# Mutations in a minibinder against 7-cyano-7-deazaguanine synthase

The target is a bacterial 7-cyano-7-deazaguanine synthase.

Target sequence: MQKSSYEKKVLLYSGGMDSWLIDKIWKPDVKLYVDMGTKYSQEEIKRLPADVVVEKLDLSKWEREDKIIPLRNMYLIGIATNYGNEICLGATAGDRVLDKSPVFADIYEQLLNYLYQKQHWTEERKIKINLDFKRYTKAELVRAFIAQGGDMDEAFSSSFSCYTPEHGKECWSCKPCFRKFIAFALNGYPFTEDIIDRNVSYIRKEIFPLIESGTYGRKQEEDEIMQVLSFYK

Starting binder sequence: MSAAEIVVISKLDFLAKTNPELAKELIKVFKEQGFSSEGVQKEFERVLDSMPKSEKENRRIFKMLIYLLQSFDKEELKRIIKYIS

The predicted pose of the binder on its target:
């Protein structure tokens, strides 16, 4: 897969709605999934778009019980440098691990740029770790996609991340479903009464306690939830 | 054209098709308010308040429109009226 030029944009593709939207908005030259040998990686690979490049780096020995792989993004970015100079992580808002932070990106860029100075095996390369999408909520990603002329119905059908599907359909009563509901409702998607009722019930039962205790997440995401609820009063 | 403009046009188009008298009112509101985002929002709130509670779908669409319009400037509103005219 090595080309003569590394002037390419690489998206570290995670397979979710965020990765799908970022691909359409940012238009990377390469979409890269790194198979880390986790329990579910083979099922994730089956669902990837056909044009996603798959690389293997078995890190499963180091996977913790809470599913964290230490230094995960450091390894992923390291592999991604083999595909291009500008690298974007495919998902973002709500992650609080240090190996996605702006400070990490700055330090790691300096390290990679030092290691990619001109020498006998490489041309001089300037690595950029693009965190532009880290500040976006899912609703803002959907909005950016439509702004470029994207079809909201296509974006809606682009992912199926439901934890507890019912007869192959989204349950609208789990965390991934709720997040998708908020993102599309803020963009005016016309949900049925049943889906509205399920998500509102989930929010009241599972999300309000976290918001009230101050443990949910970013204030912007809380404001989005409250705005959506106001549509359906 | 922005994402918000596309969504607003879609919602206005739906309202106009399902309620033709509303289509006339929408065009009038934009023009009467001089394409002022604040003025258009205020008139949409008045329409929402006068709308029967039984019109759930139209009421929701108006709530969404009021939300989306708060970020619009005069030139964006002018583009919208051109599209729905």
């Amino acid at each position: 897969m090595q080309k003569s030029s590394y002037e390419k944009k690489v998206l570290l593709y995670s397979g979710g709605m965020d990765s799908w939207l970022i691909d359409k908005i940012w238009k990377p030259d390469v979409k890269l999934y790194v198979d880390m040998g986790t329990k579910y990686s083979q099922e994730e690979i089956k669902r990837l778009p056909a044009d996603v490049v798959v690389e293997k780096l078995d890190l499963s020995k180091w996977e913790r019980e809470d599913k964290i792989i230490p230094l995960r993004n450091m390894y992923l970015i390291g592999i991604a440098t083999n595909y291009g100079n500008e690298i974007c992580l495919g998902a973002t808002a709500g992650d609080r691990v240090l190996d996605k932070s702006p400070v990490f990106a700055d330090i790691y860029e300096q390290l990679l740029n030092y290691l990619y100075q001109k020498q006998h095996w490489t041309e001089e390369r300037k690595i950029k770790i693009n965190l532009d999408f880290k500040r976006y909520t899912k609703a803002e990603l959907v909005r950016a996609f439509i702004a470029q002329g994207g079809d909201m119905d296509e974006a809606f059908s682009s992912s199926f991340s439901c934890y507890t599907p019912e007869h192959g359909k989204e349950c609208w009563s789990c965390k991934p479903c709720f997040r998708k509901f908020i993102a599309f409702a803020l963009n005016g998607y016309p949900f049925t009464e049943d889906i509205i009722d399920r998500n509102v019930s989930y929010i009241r039962k599972e999300i309000f306690p976290l918001i009230e205790s101050g443990t949910y997440g970013r204030k912007q995401e809380e404001d989005e939830i409250m705005q959506v609820l106001s549509f359906y009063k | 054209m922005s994402a918000a403009e596309i969504v607003v046009i879609s919602k206005l188009d739906f309202l106009a098709k399902t309620n033709p008298e509303l289509a006339k009112e929408l065009i009038k509101v934009f023009k009467e308010q001089g394409f002022s985002s604040e003025g258009v929002q205020k008139e949409f709130e008045r329409v929402l308040d006068s709308m029967p509670k039984s019109e759930k779908e139209n009421r929701r669409i108006f709530k969404m429109l009021i939300y989306l319009l708060q970020s619009f400037d005069k030139e964006e509103l002018k583009r919208i009226i051109k599209y729905i005219s």

All structures and outcomes below are computed with a structural model, and none has been verified by measurement.

## Round 1: M64A

M64A underperforms the starting design in silico. The original methionine, on binder helix 4, rests against target G188, F231 and Y232, whereas the alanine variant has no reliably predicted binding mode. A methyl group probably cannot fill the space that the long, flexible methionine occupies beside these aromatic rings. The starting design remains the reference, the best design so far.

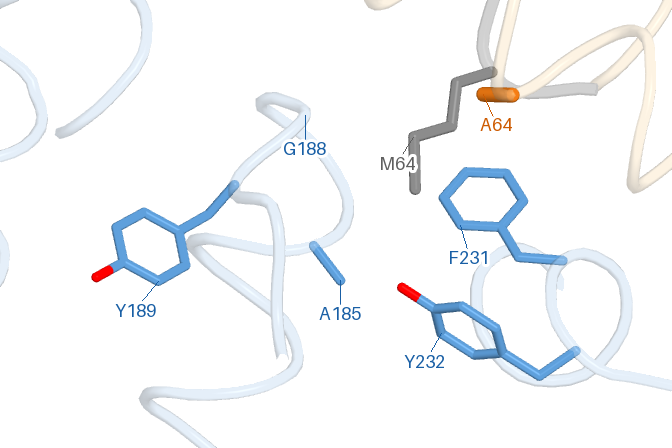
M64A beside target G188, F231 and Y232, with the old side chain in gray, the new one in orange and target residues in blue. Each close-up shows one of several predicted models, with close polar atoms joined by dashes; the description keeps to bonds found in a majority of the models.

## Round 2: V7I, F44S, K56R and K63R

Together, these mutations outperform the reference in silico. On binder helix 4, K56 only grazes target E193, while R56 forms a salt bridge with it. R63 keeps the lysine's contact with target F231, and also leans on K233 and hydrogen-bonds to its backbone. On helix 1, I7 adds a faint contact with target M152 to the valine's equally faint ones with I146 and N187. Position 44, on helix 3, has no lasting target contact before or after.

Arginine's reach and broad hydrogen-bonding group may explain the gain, although no mutation is isolated. All four enter the reference.

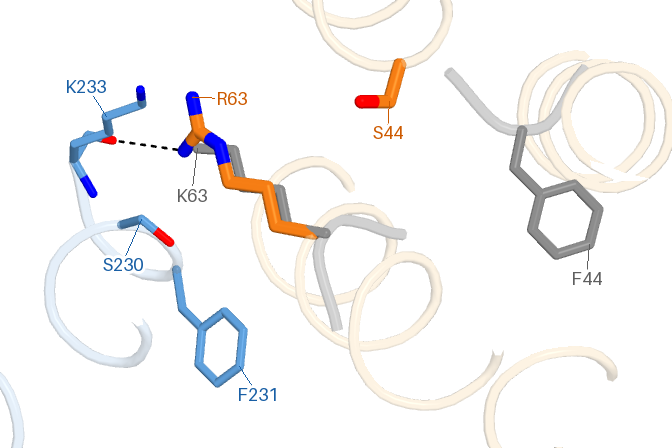
K63R and F44S, shown with target S230, F231 and K233.

## Round 3: S2V, A4K, R56K and R60K

This combination underperforms by a wide margin in silico and is discarded. In the reference, binder S2 brushes target A147 from a loop, and A4 sits against I146. R56 and R60 both pair with target E193, with R60 also lying on Y232. The variant cannot be placed with confidence. Lysine may crowd the small site at position 4 or pair less well with E193, but these effects cannot be separated.

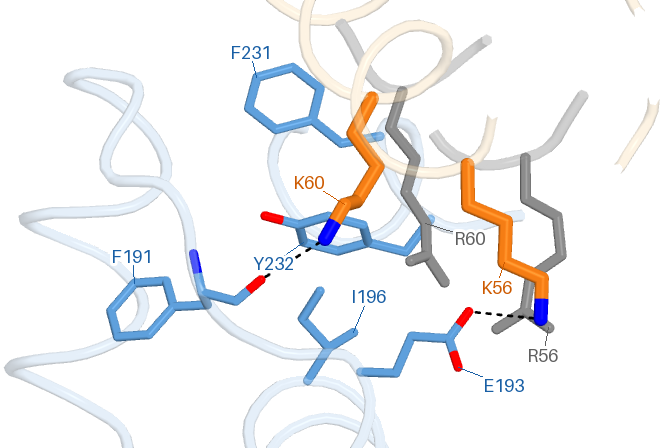
R60K and R56K near target E193, I196 and Y232.

## Round 4: M64K

With M64K, the design falls far below the reference in silico. The binder's methionine contact with target F231 and Y232 gives way to an uncertain complex. Lysine has a similar length but ends in a charge, which is costly to bury. Taken with M64A, this suggests that the site needs both bulk and nonpolar character, and M64 stays.

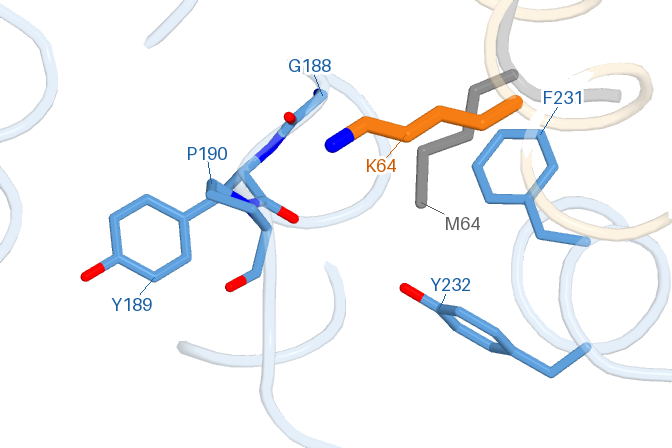
M64K near target G188, F231 and Y232, with the variant overlaid on the reference pose.

## Round 5: Y67E

Y67E also underperforms heavily in silico. The tyrosine on binder helix 4 lies against target L186, Q227 and F231, and with glutamate the model finds no dependable arrangement. Replacing a broad ring with a carboxylate probably removes packing and brings charge onto a largely hydrophobic patch. Y67 is retained.

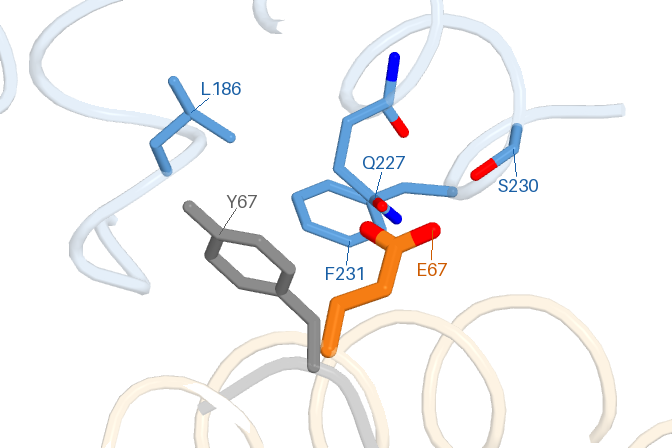
Y67E overlaid on the reference pose, beside target L186, Q227 and F231.

## Round 6: R60I

R60I outperforms the reference by a large margin in silico. Binder position 60 gives up its salt bridge with target E193 but keeps its contact with Y232. Elsewhere, binder E45 gains a salt bridge with target K233, R56 gains one with D197, and M64 settles against G188.

A compact hydrophobic side chain may suit the tyrosine ring better and let neighboring residues seat more favorably. The lost salt bridge appears dispensable, perhaps because R56 already pairs with E193. The mutation is carried forward.

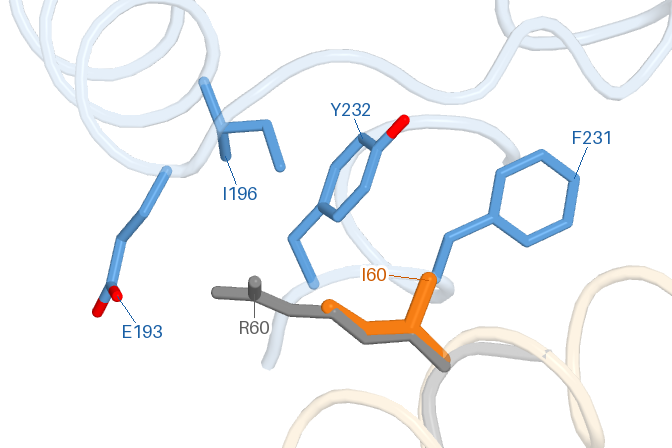
R60I with target E193, I196, F231 and Y232.

## Round 7: S71F

The S71F variant outperforms the reference in silico and replaces it. Serine, near the end of binder helix 4, scarcely reaches target R143, whereas phenylalanine packs against it. An aromatic face suits both the aliphatic stem and the flat charged tip of arginine. This added contact plausibly outweighs the accompanying loss of the salt bridge between binder R56 and target D197.

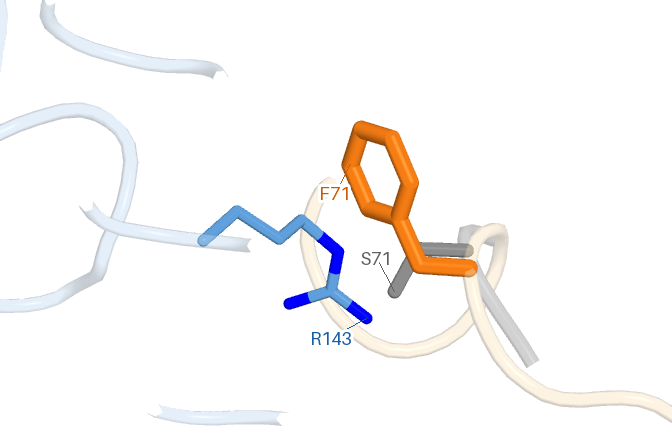
S71F next to target R143.

## Round 8: L68Q

L68Q performs far worse than the reference in silico. Leucine on binder helix 4 fits against target N187, while glutamine makes only glancing contact with L186, N187 and G188. Binder A4 also loses its contact with target I146. Although asparagine is polar, the position facing it seems to need a well-fitting nonpolar side chain, so L68 is kept.

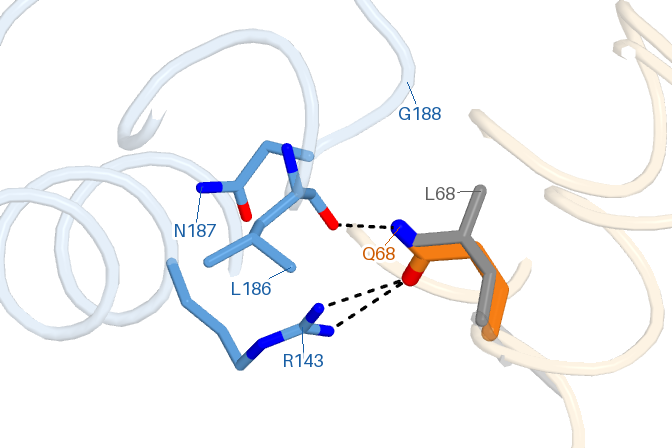
L68Q beside target L186, N187 and G188.

## Round 9: F14D, R56K, L68N and F71G

In silico, this set underperforms severely and is dropped. Binder F14, on helix 1, has no persistent target contact in the reference. R56 pairs with target E193 and hydrogen-bonds to the Y232 backbone, L68 meets N187, and F71 covers R143. No credible complex emerges for the variant. L68N echoes the polar substitution of round 8, and glycine removes a ring while tending to loosen helices, but any of the mutations could contribute.

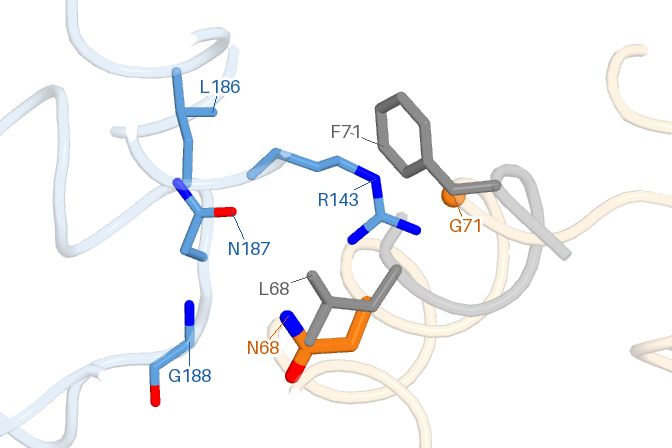
L68N and F71G near target R143 and N187, with the variant superimposed on the reference pose.

## Round 10: A4Y, R56K, R63W and F71Y

The variant trails the reference by a long way in silico. The original binder residues engage target I146 (A4), E193 and Y232 (R56), F231 and K233 (R63), and R143 (F71). After mutation, the binder's position is unresolved. The large rings at positions 4 and 63 may not fit, though the responsible mutation is unknown. R56K recurs here, but lysine at that position is compatible with a modelled complex in the starting design. None of the mutations is adopted.

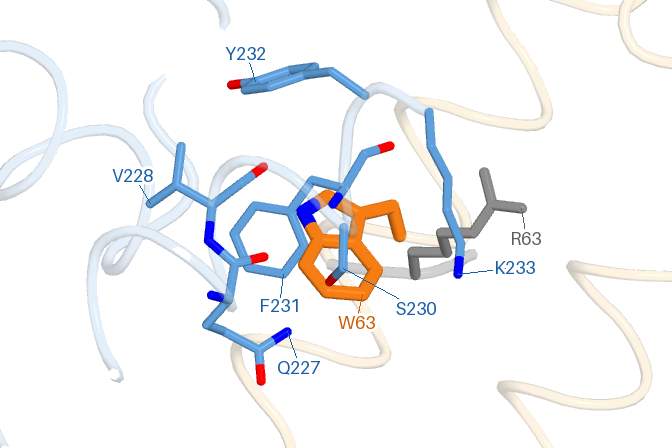
R63W superimposed on the reference pose, near target S230, F231 and K233.

## Round 11: Y67F

Y67F underperforms in silico, so the tyrosine stays. Phenylalanine touches the same target residues, L186, Q227 and F231, and the contacts therefore do not explain the decline. The hydroxyl may help at the polar edge of this patch, although no hydrogen bond is identified. The milder loss than with Y67E suggests that the ring supplies much of the position's value.

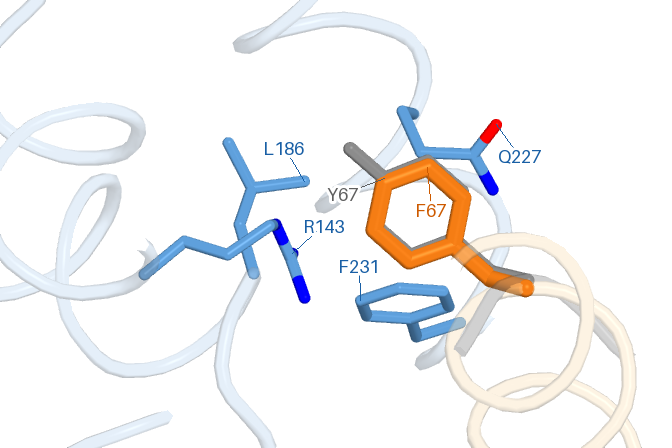
Y67F against target L186, Q227 and F231.

## Round 12: A3Y, K11M, R56Q and Y67L

These mutations underperform sharply in silico and are not kept. On helix 1 of the reference, A3 sits close to target I146 and G149, and K11 lies on G188 and hydrogen-bonds to its backbone. The variant has no well-defined docking geometry. Tyrosine may crowd the alanine's site, and methionine cannot donate the lysine's hydrogen bond. R56Q also removes the charge facing target E193, and Y67L the ring facing F231, leaving several possible causes.

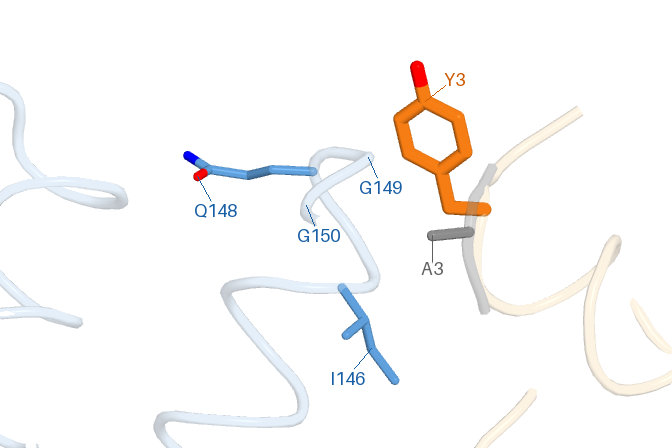
A3Y near target I146 and G149, with the variant placed on the reference pose.

## Round 13: S10N

S10N performs on a par with the reference in silico. Neither serine nor asparagine at this position on binder helix 1 makes sustained contact with the target, which probably explains why the polar exchange is tolerated. The reference keeps S10.

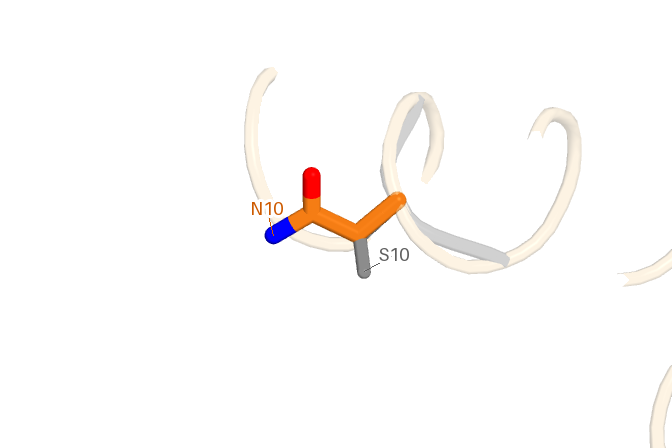
S10N, with no target residue close enough to be drawn.

## Round 14: E45D, M64T, Y67H and F72W

A large drop in performance follows in silico, and the reference is unchanged. Before mutation, binder E45 on helix 3 pairs with target K233, M64 and Y67 flank F231, and the loop residue F72 lightly touches R143. Afterwards, the model cannot settle on a complex. Smaller, more polar residues at positions 64 and 67 are plausible causes, given the earlier single mutations. The shorter acid and the bulkier loop ring may also matter.

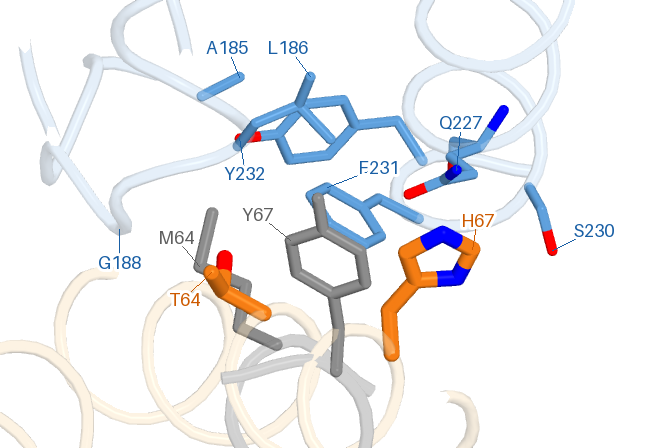
Y67H and M64T with target L186, G188, Q227, F231 and Y232.

## Round 15: K11L

K11L underperforms drastically in silico. Binder K11 both packs against target G188 and hydrogen-bonds to its backbone, whereas the leucine variant yields no trustworthy placement. Glycine leaves the backbone accessible, and lysine's long stem can carry a donor right up to it. Leucine lacks both the reach and the donor, which likely accounts for the loss. K11 is retained.

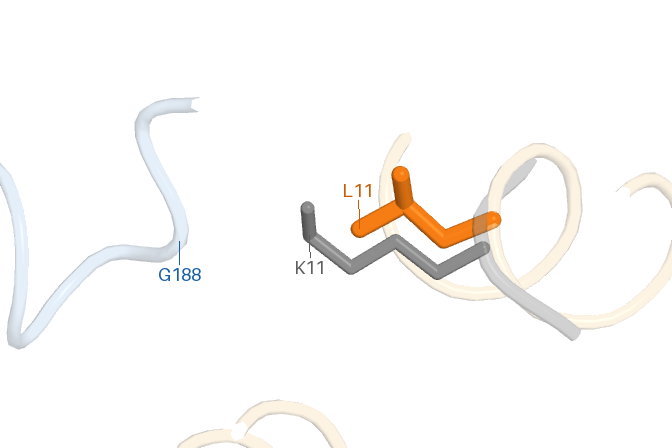
K11L beside target G188, with the variant laid over the reference pose.

## Round 16: S37A, R63K, M64Q and F71S

This group substantially underperforms the reference in silico and is set aside. Binder position 37, on helix 3, stays clear of the target. K63 keeps the contact with target F231 but trades K233 for a hydrogen bond to the S230 backbone. Q64 bonds to the A185 backbone and touches G188 and F231, losing methionine's contact with Y232. S71 hydrogen-bonds to R143 where phenylalanine packs against it.

Elsewhere, binder I7 gains contact with target I146 as A4 loses it, and the salt bridge from binder E45 to target K233 disappears. The new hydrogen bonds apparently fail to compensate for the lost packing and charge pairing.

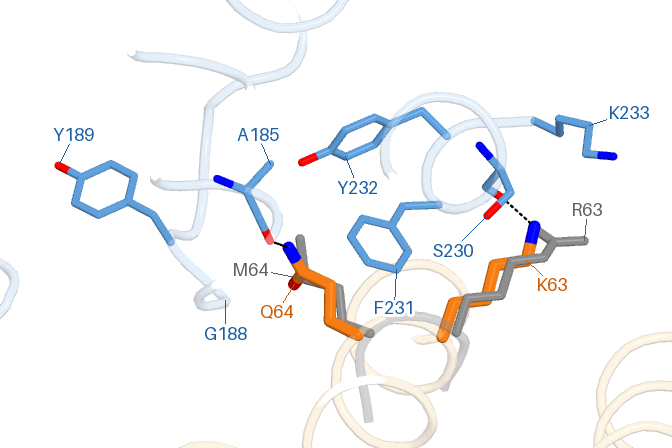
M64Q and R63K among target A185, G188, S230, F231, Y232 and K233.

## Round 17: Q70K

In silico, Q70K is essentially level with the reference. Although it lies on binder helix 4, position 70 has no stable target contact as either glutamine or lysine. The added charge probably faces solvent, and the mutation is not carried forward.

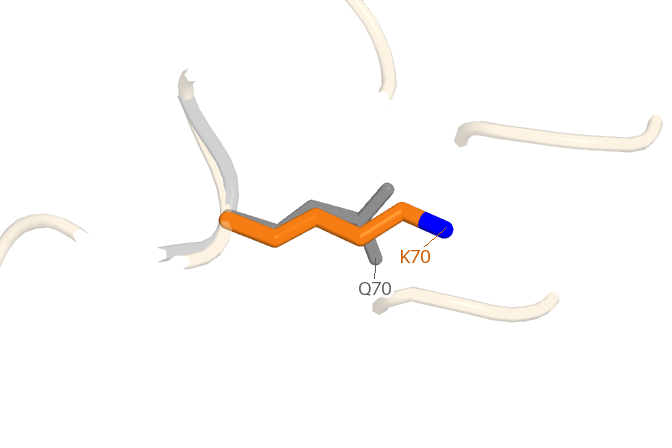
Q70K, with no target residue near enough to appear.

## Round 18: L68V

L68V underperforms markedly in silico, and leucine is kept. Its packing against target N187 is reduced to marginal contacts with L186, N187 and G188, much as with glutamine. Hydrophobicity alone thus appears insufficient. Valine is shorter and less favorable in helices, so leucine's reach and shape probably matter too.

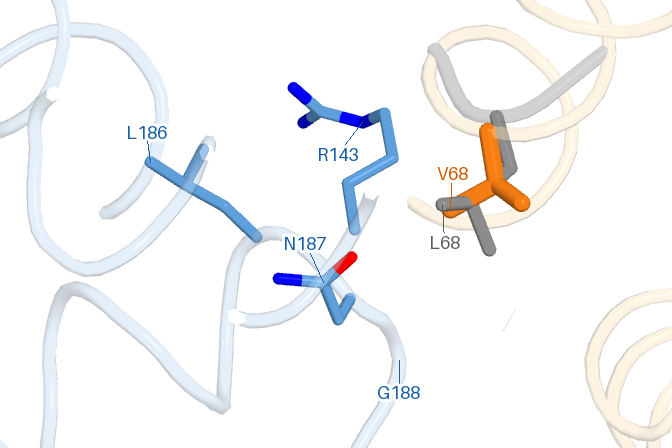
L68V near target L186, N187 and G188.

## Final design and what the predictions favor

The best design is the round 7 variant, which carries V7I, F44S, K56R, R60I, K63R and S71F. It far outperforms the starting design in silico, and its interface is predicted with confidence.

Final binder sequence: MSAAEIIVISKLDFLAKTNPELAKELIKVFKEQGFSSEGVQKESERVLDSMPKSERENRIIFRMLIYLLQFFDKEELKRIIKYIS

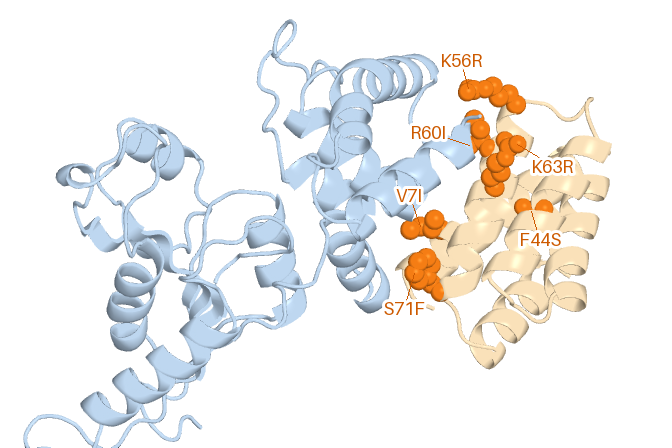
The whole final complex, with the target in pale blue, the binder in pale orange and side chains that differ from the start as orange spheres.

The predictions favor a largely nonpolar face on binder helix 4. Isoleucine at 60 and methionine at 64 cover target Y232, with M64 also meeting F231. Tyrosine at 67 spans target L186, Q227 and F231, leucine at 68 fits against N187, and phenylalanine at 71 lies on R143.

Around this face, the model favors binder K11 as a donor to the target G188 backbone. Binder R56 pairs with target E193, R63 lies along F231 and K233, and E45 pairs with K233. On helix 1, small A3 and A4 sit against target I146, and I7 meets M152. Apart from K11, these surrounding residues are tested only in combinations, so their individual importance is less certain.

The predictions disfavor shortening or adding charge at positions 64 and 67, even removing just the hydroxyl at 67. They also disfavor glutamine or valine at 68 and leucine at 11, while the polar exchanges at 10 and 70 make little difference. On this surface, close packing appears to do more for predicted binding than extra polar contacts gained at its expense.